Reading a Minibinder Against an Archaeal GINS Protein, One Variant at a Time

The target surface covered here is a long, mostly nonpolar face. One helix supplies a row of greasy and aromatic side chains, a strand region runs along one end, and a later helix closes the other, with a few charged residues around the rim. It belongs to a GINS subunit domain-containing protein from a Desulfurococcaceae archaeon; GINS proteins support the helicase that unwinds DNA during replication. The binder is a small protein of two helices joined by a short pair of strands.

Structures and outcomes alike are computed: every result below is a predicted change in binding, and nothing has been measured.

Target sequence: MFGEQMIKSLMDLATYYHELSPVKVAVFRDLGKLSIGESTELLSKGVEATIPFWLAELLSKDGSVEIKENTLETRDVAMALISEKGSGERDFTKLKPSFYPEARRLLSKVREASLKEPEAAVSLIKLESNLDDLIQYRLRKLTKIAVLSREEEADEYIDKVLIEEAVFLKTLKALISEWRWAVSGRK
Starting binder sequence: MSKQEKFLKQLQELVEEAKEFRKIAARIRFNSNGNLEVDTSGIDQETLKEAVDSYFKNFLKNYDASS

The predicted pose of the binder on its target:
């Protein structure tokens, strides 16, 4: 249905978009020439290269490369929560565009580790709690904007939030407008 | 088809295109010269990213606009 299907499709698309995005890696093995489409790059031991994230992740699994750009870590989620709590009702912590796909990846990684190591279970509980709280704080702000702002005001927030959140805000505003019309014949 | 249904359908079409790309991208080969090859036939990665960017730009501009 529209709500569930849209949200799932939106999250899947955000994940795929992140996977297509370039990331800097350090190359630890001679891998030869990489051909993607019409581009060719030589992946020699000791160089840094820029390759799509999906390829970096695959090559990282066996130690052939190391991702050099910062990936989301548990401390980043905790710091984002602190910043979000300390900001106003109309202010959003700047999150990297790939924050939600990376958060899901981080959760999966920490959950996997928690099955093997008791110490990782504490990290999992903390990560889950901080991420849930961060999502809740941002959701309360988005909902207030959706209810209280005019369309022109809401548009000012589109560049201040994540794309998933901007889409959510627009759909929520449309639903609220339909509700008001149904209740009173006025928007 | 309503505007909202069109936006959902277009989103789902992009997801299916990206899903097909992901299946292709998960395959890595070494050619007969020992060089790494990635088979991306049928999908232009940059065109897909641009289509996604365009979709969101259009959505955010037009989703709730009255006609």
């Amino acid at each position: 249905m529209f709500g569930e299907q849209m949200i799932k499709s939106l999250m899947d698309l955000a994940t795929y978009y992140h996977e297509l995005s370039p990331v800097k890696v350090a190359v630890f093995r001679d891998l030869g020439k990489l051909s993607i489409g019409e581009s060719t790059e030589l992946l020699s031991k000791g160089v840094e290269a820029t390759i799509p994230f999906w390829l970096a992740e695959l090559l990282s699994k066996d130690g052939s490369v190391e991702i050099k750009e910062n990936t989301l870590e548990t401390r980043d989620v905790a710091m984002a929560l602190i910043s979000e709590k300390g900001s106003g009702e109309r202010d959003f912590t700047k999150l990297k565009p790939s924050f939600y796909p990376e958060a899901r990846r981080l959760l999966s990684k920490v959950r996997e580790a928690s099955l093997k190591e008791p110490e990782a279970a504490v990290s999992l509980i903390k990560l889950e709690s901080n991420l849930d709280d961060l999502i809740q704080y941002r959701l309360r702000k988005l909902t207030k904007i959706a209810v209280l702002s005019r369309e022109e005001e809401a548009d000012e927030y589109i560049d201040k939030v994540l794309i998933e959140e901007a889409v959510f805000l627009k759909t929520l505003k449309a639903l609220i407008s339909e509700w008001r019309w149904a209740v009173s014949g006025r928007k | 088809m309503s505007k909202q249904e069109k936006f959902l359908k277009q989103l789902q079409e992009l997801v299916e295109e990206a899903k097909e790309f992901r299946k292709i991208a998960a395959r890595i080969r070494f050619n007969s010269n020992g060089n790494l090859e990635v088979d991306t036939s049928g999908i232009d990665q940059e065109t897909l990213k641009e289509a996604v960017d365009s979709y969101f730009k259009n959505f955010l501009k037009n989703y709730d606009a009255s006609s």

On the target, F2, M6, L10 and L13 form the greasy core of the site, with Y16, Y17 and L20 continuing it. L31 to I36 form the strand edge near W54 and L55, while I163, V167, K170 and A174 line the later helix. Binder helix 1 (with L11 and V15) and helix 2 (with F56, F59 and L60) lie across this surface. The starting design is the first reference, and a variant replaces it only if its predicted binding improves.

1. Judged against the reference, the F30K and Y63I variant's predicted hold on the target is looser, so the reference stays. On the binder's first strand, F30 only grazes the target's L31, and K30 finds no lasting partner. In the loop after helix 2, Y63 touches the target's F2, K170, T171 and A174, whereas I63 keeps only K170. The binder's L8 also loses F2 and Q5. A likely reason is that isoleucine lacks the tyrosine ring that spans these neighbors, though the two substitutions are not separated.

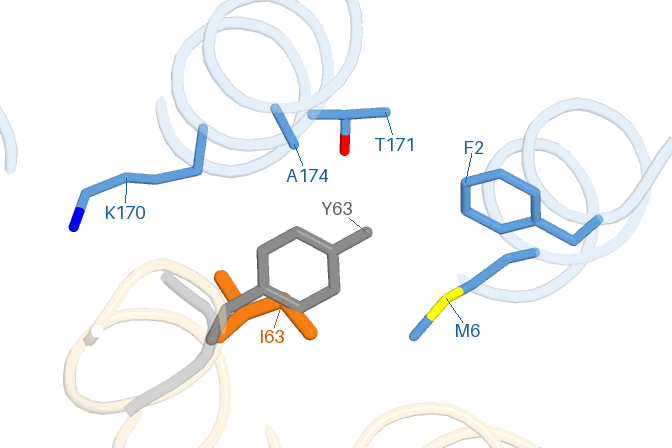
Close-up of Y63I, with the old side chain in gray, the new one in orange and target residues F2, M6, K170, T171 and A174 in blue. Here and below, any dashes link polar atoms that lie close in one sampled model; the description keeps to bonds found in a majority of the models.

2. L11I and Q45W on the binder: predicted binding far down vs. the reference, which is kept. In helix 1, L11 sits among the target's M6, S9, L10 and L13. In helix 2, Q45 lies against L20 and P52 and hydrogen-bonds to W54. With both substitutions in place the model does not settle on a trustworthy arrangement, so the new contacts cannot be read. They therefore cannot explain the large loss or say which substitution matters more.

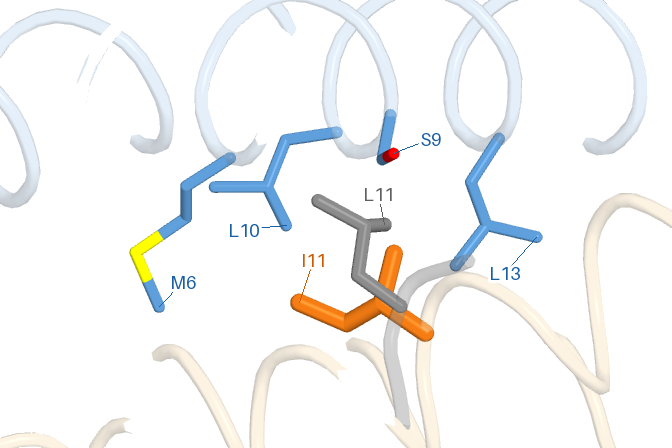
Close-up of L11I beside target residues M6, S9, L10 and L13.

3. Helix and loop together, V15I and Y63H in the binder — predicted to weaken binding to the target by a large margin; the reference stands. V15, in helix 1, touches the target's S9 and L13, and I15 adds D12 and Y16. H63 leaves the surface that Y63 covers and instead hydrogen-bonds to the target's E151 and D155. The binder's L8 loses F2 and Q5, and L11 loses M6. Trading nonpolar contact for polar contact at the rim may be part of the cost, but the pairing leaves blame open.

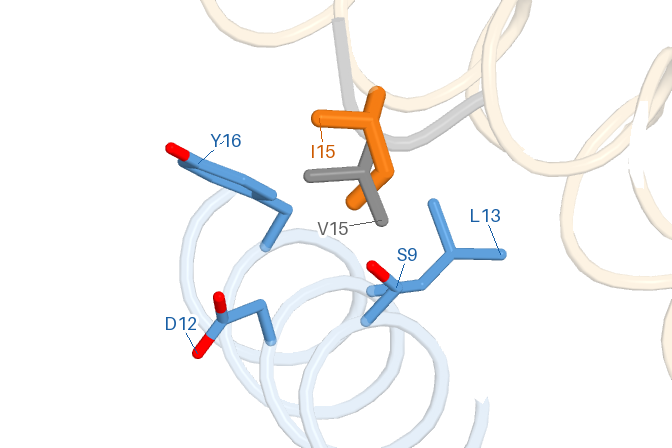
Close-up of V15I beside target residues S9, D12, L13 and Y16.

4. Computed: N35D with L36I. Predicted verdict: neutral, so neither substitution is carried forward. Both sit on the binder's second strand. The side chain of N35 hydrogen-bonds to the backbone of the target's K33, while D35 has no lasting contact here. L36 pairs backbone to backbone with L31 and K33 and rests on L34; I36 touches only L31. Contacts are lost, yet the prediction hardly moves, and the contacts do not explain why. One modest inference is that isoleucine at least keeps this position nonpolar.

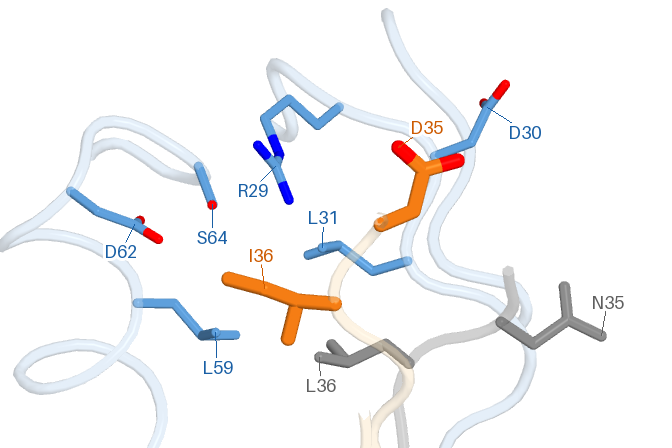
Close-up of L36I and N35D, the old binder laid onto the new pose, with target residues R29, D30, L31, L59, D62 and S64.

5. Judged against the reference, the A18L and N35D variant's predicted hold on the target is firmer, and it becomes the new reference. In the middle of helix 1, A18 reaches only the target's Y16; L18 touches L13, Y16 and L20. D35 now rests against G32 in place of its predecessor's hydrogen bond to K33. The binder's V15 also gains D12 and Y16, though L48 loses L20. Leucine's larger nonpolar side chain plausibly suits this greasy stretch, but N35D came along with it, so the gain belongs to the pair.

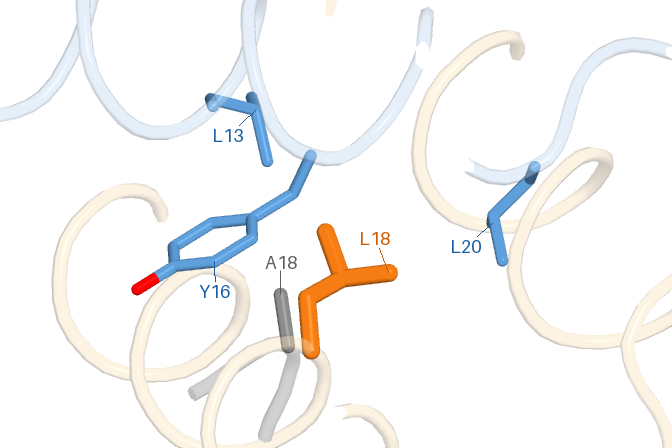
Close-up of A18L beside target residues L13, Y16 and L20.

6. Q45I and K49L on the binder: predicted binding up vs. the reference, and both substitutions are carried forward. Q45, in helix 2, hydrogen-bonds to W54 and to the backbone of L20 on the target; I45 gives up both bonds and only brushes L20, I36 and P52. One turn along, K49 and L49 both lie on Y17 and L20. The second strand gains backbone pairing with K33 and S35. Replacing lysine's charge with a nonpolar side chain probably fits L20 better, though the variant does not isolate that effect.

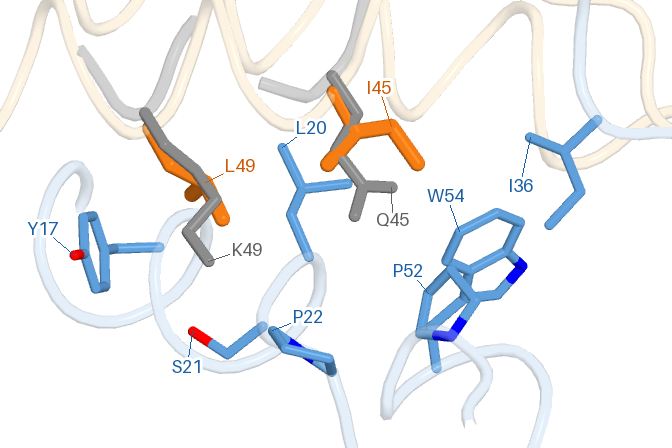
Close-up of Q45I and K49L beside target residues Y17, L20, S21, P22, I36, P52 and W54.

7. Toward the ends of the two helices, Q4R and F59W in the binder — predicted to weaken binding to the target severely; the reference stays. Q4, near the start of helix 1, touches the target's F2 and hydrogen-bonds to E178. R4 keeps F2 but loses E178, despite its opposite charge. In helix 2, F59 contacts M6, V167 and T171; W59 exchanges T171 for L10 and K170. The lost polar link to E178 may contribute, but the bulkier ring at 59 is an equally open suspect.

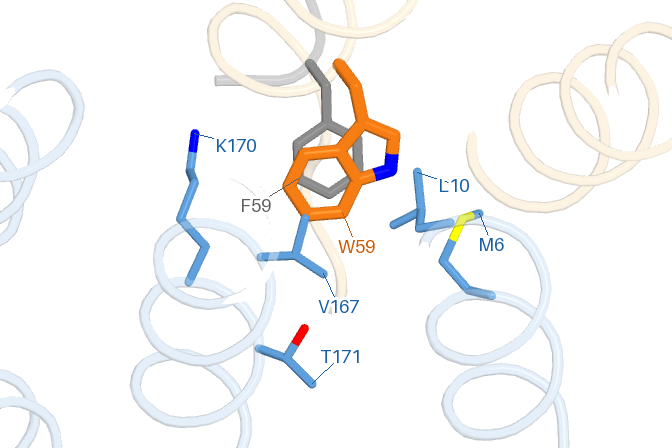
Close-up of F59W beside target residues M6, L10, V167, K170 and T171.

8. Computed: Q4V with S66F. Predicted verdict: a large loss, and the reference is unchanged. V4 still touches the target's F2, but its side chain cannot hydrogen-bond, so the link to E178 goes. In the binder's C-terminal loop, S66 has no lasting contact, while F66 lies against A174, S177 and E178. More contact at 66 thus accompanies poorer predicted binding. Losing the polar partner for E178 is a plausible part of the cost, as it could be for R4.

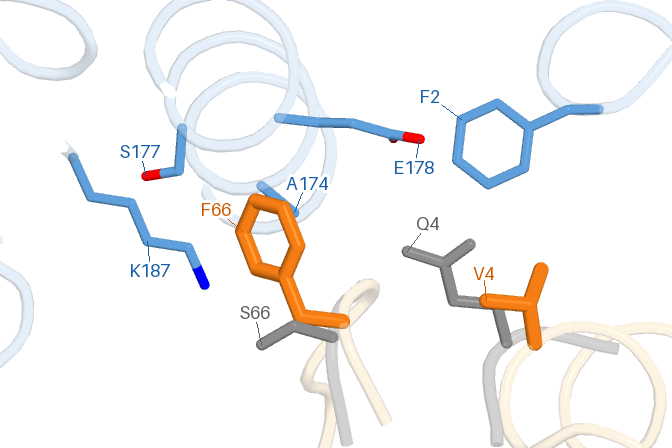
Close-up of S66F and Q4V beside target residues F2, A174, S177, E178 and K187.

9. Judged against the reference, the A26G and L60F variant's predicted hold on the target is neither firmer nor looser, and the reference is retained. At the end of helix 1, A26 has no lasting contact, and G26 merely skims the target's W54. Near the end of helix 2, L60 touches I158, A166 and V167, and its backbone hydrogen-bonds to K170. F60 keeps all of this and adds I163. One nonpolar side chain has replaced another on a nonpolar patch, which may be why little changes.

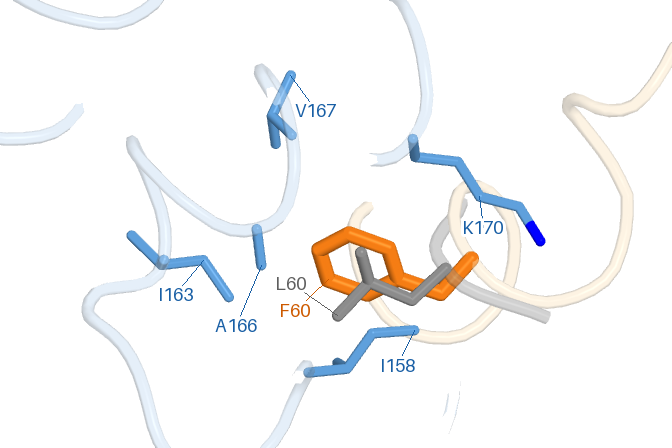
Close-up of L60F beside target residues I158, I163, A166, V167 and K170.

10. F59W and L60F on the binder: predicted binding down vs. the reference, which remains in place. W59 keeps the target's V167, gains I163 and K170, and loses M6 and T171. F60 now reaches only I158 and I163, without its backbone bond to K170. Elsewhere, the binder's Q4 loses E178 and L18 loses L20. Since F60 was tolerated beside G26, the wider tryptophan ring draws suspicion, but only as an inference, because no variant tests W59 alone.

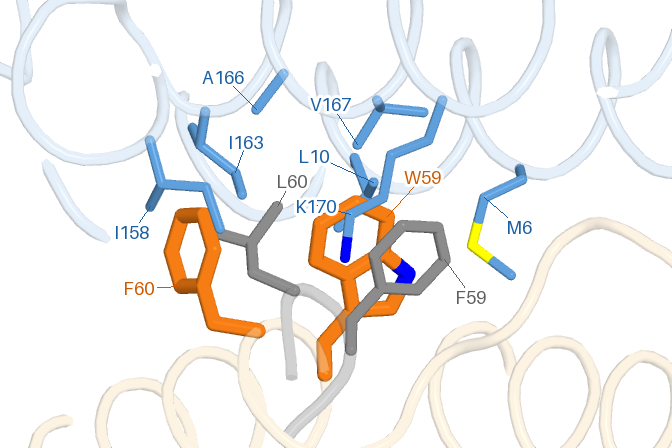
Close-up of L60F and F59W beside target residues M6, L10, I158, I163, A166, V167 and K170.

11. Both within helix 1, L11P and K19E in the binder — predicted to weaken binding to the target by a wide margin; the reference holds. L11 occupies the greasy pocket formed by the target's M6, S9, L10 and L13, and K19 lies along Y16. The model finds no dependable placement for the variant, so its contacts offer no explanation. Proline is a poor fit inside a helix, which could well disturb this one, but K19E also reverses a charge and its share is unknown.

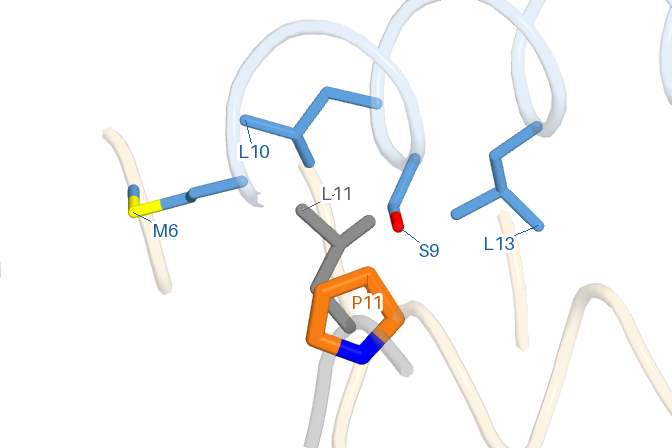
Close-up of L11P beside target residues M6, S9, L10 and L13.

12. Computed: L49E with A65G. Predicted verdict: a large loss, with no change of reference. L49, in helix 2, covers the target's Y17 and L20; E49 retains Y17 only. The binder's D53 loses its hydrogen bond to Y17, and Q4 loses E178. In the C-terminal loop, A65 has no lasting contact and G65 just skims A174. A negative charge is poorly matched to nonpolar L20, a likely contributor, although A65G is not ruled out.

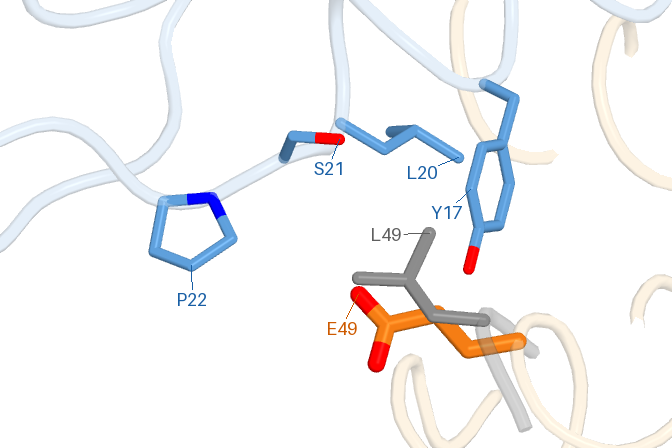
Close-up of L49E beside target residues Y17, L20, S21 and P22.

13. Judged against the reference, the A25Q and E37Q variant's predicted hold on the target is looser, and the reference stays. Late in helix 1, both A25 and Q25 rest on the target's W54. On the second strand, E37 and Q37 alike only graze S35. The contact pattern scarcely changes, so it does not account for the result. Perhaps a longer, polar side chain suits the place beside W54 less well than small, nonpolar alanine.

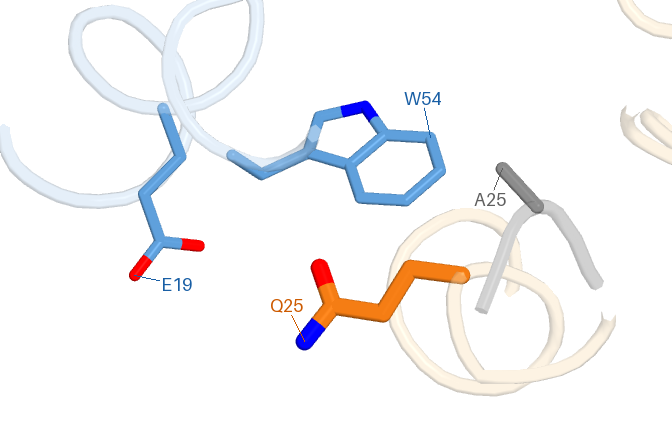
Close-up of A25Q beside target residues E19 and W54.

14. Q4L and F30Y on the binder: predicted binding far down vs. the reference, so neither is adopted. L4 gives up both the target's F2 and the hydrogen bond to E178, touching A174 instead. Y30 has no lasting contact, where F30 had only a faint one with L31. The whole binder shifts, and its L11 loses S9, L10 and L13. Leucine cannot replace glutamine's polar link, which may matter, but the shift makes any single cause hard to name.

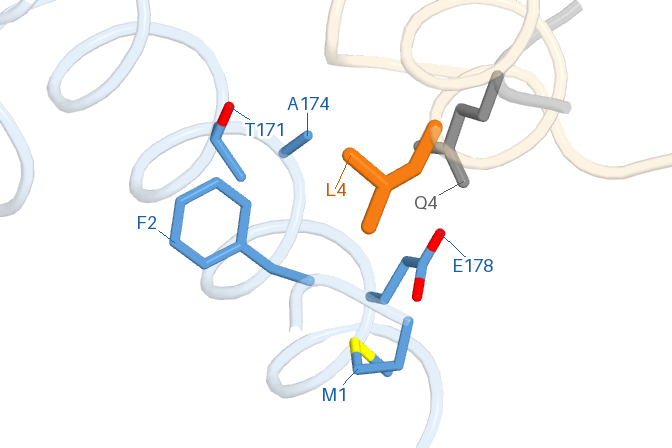
Close-up of Q4L beside target residues M1, F2, T171, A174 and E178.

15. One substitution in each helix, L18Q and F59Y in the binder — predicted to weaken binding to the target greatly; the reference is kept. L18 lies on the target's Y16 and L20, while F59 covers M6, V167 and T171. No reliable arrangement emerges for Q18 or Y59, so the contacts cannot explain the outcome. Both substitutions do add polarity where the reference meets largely nonpolar surface, a reasonable but unproven source of trouble.

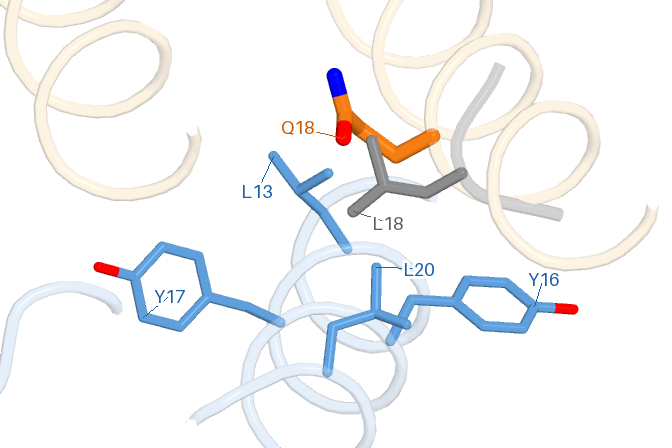
Close-up of L18Q, the variant laid onto the earlier design's pose, with target residues L13, Y16, Y17 and L20.

16. Computed: L18W with V52I. Predicted verdict: a large loss, and the reference remains. W18 keeps the target's Y16 and L20 and adds E19. In helix 2, V52 and I52 both touch L13 and Y17. Nearby, the binder's K19 and R22 lose Y16, and V15 exchanges S9 for Y16. The bulk of tryptophan may crowd its neighbors, so a larger nonpolar side chain is not automatically better here; the part played by I52 is unresolved.

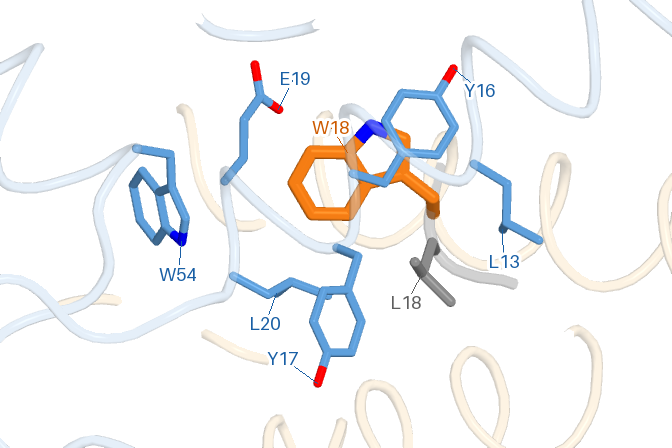
Close-up of L18W beside target residues L13, Y16, Y17, E19, L20 and W54.

17. Judged against the reference, the V15F and A65R variant's predicted hold on the target is looser, and the reference survives. F15 keeps V15's contacts with the target's S9, D12 and L13 and adds Y16. R65 forms salt bridges with E151 and D155, but also sits near the like charge of K170. Meanwhile the binder's L18 loses L20, K19 loses Y16 and R22 loses W54. Phenylalanine's extra size may disturb these neighbors, though R65 could share the blame.

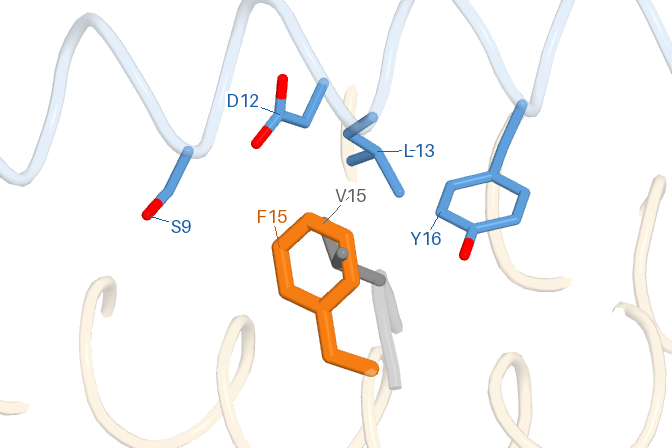
Close-up of V15F beside target residues S9, D12, L13 and Y16.

18. L36E and E37D on the binder: predicted binding down vs. the reference, which is unchanged. L36 rests on the target's L34 and L55 and pairs through its backbone with K33 and S35; E36 has no lasting contact. D37 loses even the faint touch on S35, and the binder's D35 loses its hydrogen bond to the backbone of K33. Putting a charge where leucine met nonpolar residues is a plausible cause, with E37D's contribution unknown.

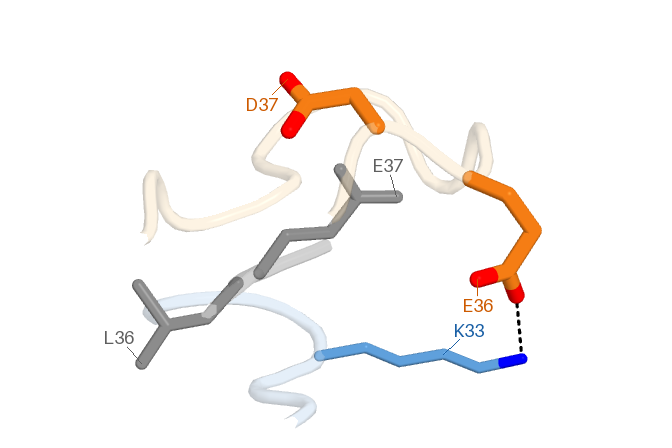
Close-up of L36E and E37D, the old binder laid onto the new pose, with target residue K33.

The best design overall is the one from trial 6, which carries A18L, N35D, Q45I and K49L and is predicted to bind better than the start.

Final binder sequence: MSKQEKFLKQLQELVEELKEFRKIAARIRFNSNGDLEVDTSGIDIETLLEAVDSYFKNFLKNYDASS

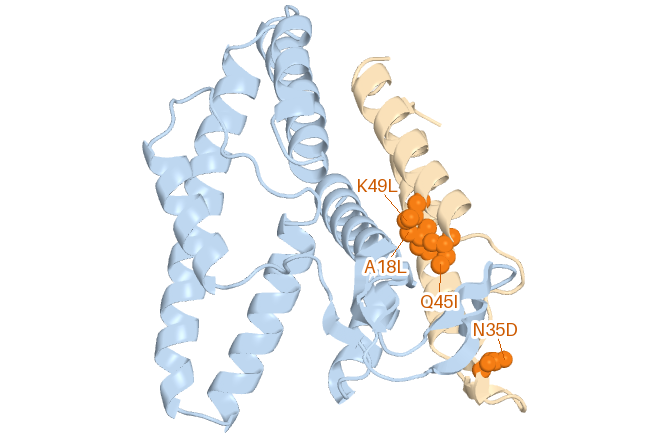
The whole final complex, target in pale blue and binder in pale orange, with side chains that differ from the start shown as orange spheres.

What this target wants, as far as the predictions go, is a well-fitted nonpolar face with a few polar links at its rim. Most substitutions came in pairs, so these lessons are leanings rather than proofs.

Along binder helix 1, the predictions favor leucine at 11, against the target's M6, L10 and L13, and valine at 15; every variant that changes either one loses. Leucine at 18 belongs to an improved pair, while glutamine and tryptophan there both appear in large losses. Small alanine at 25 looks suitable beside W54. At 4, glutamine touches F2 and hydrogen-bonds to E178, and arginine, valine and leucine all accompany large losses.

Along helix 2, leucine at 49 suits Y17 and L20, and glutamate there is best avoided. Isoleucine at 45 is part of a gain despite its light contact. Phenylalanine at 59 is the safest choice over M6 and V167, since variants with tryptophan or tyrosine do worse. Position 60 seems to accept leucine or phenylalanine. In the loop beyond, tyrosine at 63 is favored over isoleucine or histidine.

On the second strand, position 36 should stay nonpolar, facing L34 and L55, while aspartate at 35 can reach the backbone of K33. Above all, the predictions caution against charge on the greasy core, against extra bulk where the fit is already close, and against assuming that more contact means better binding.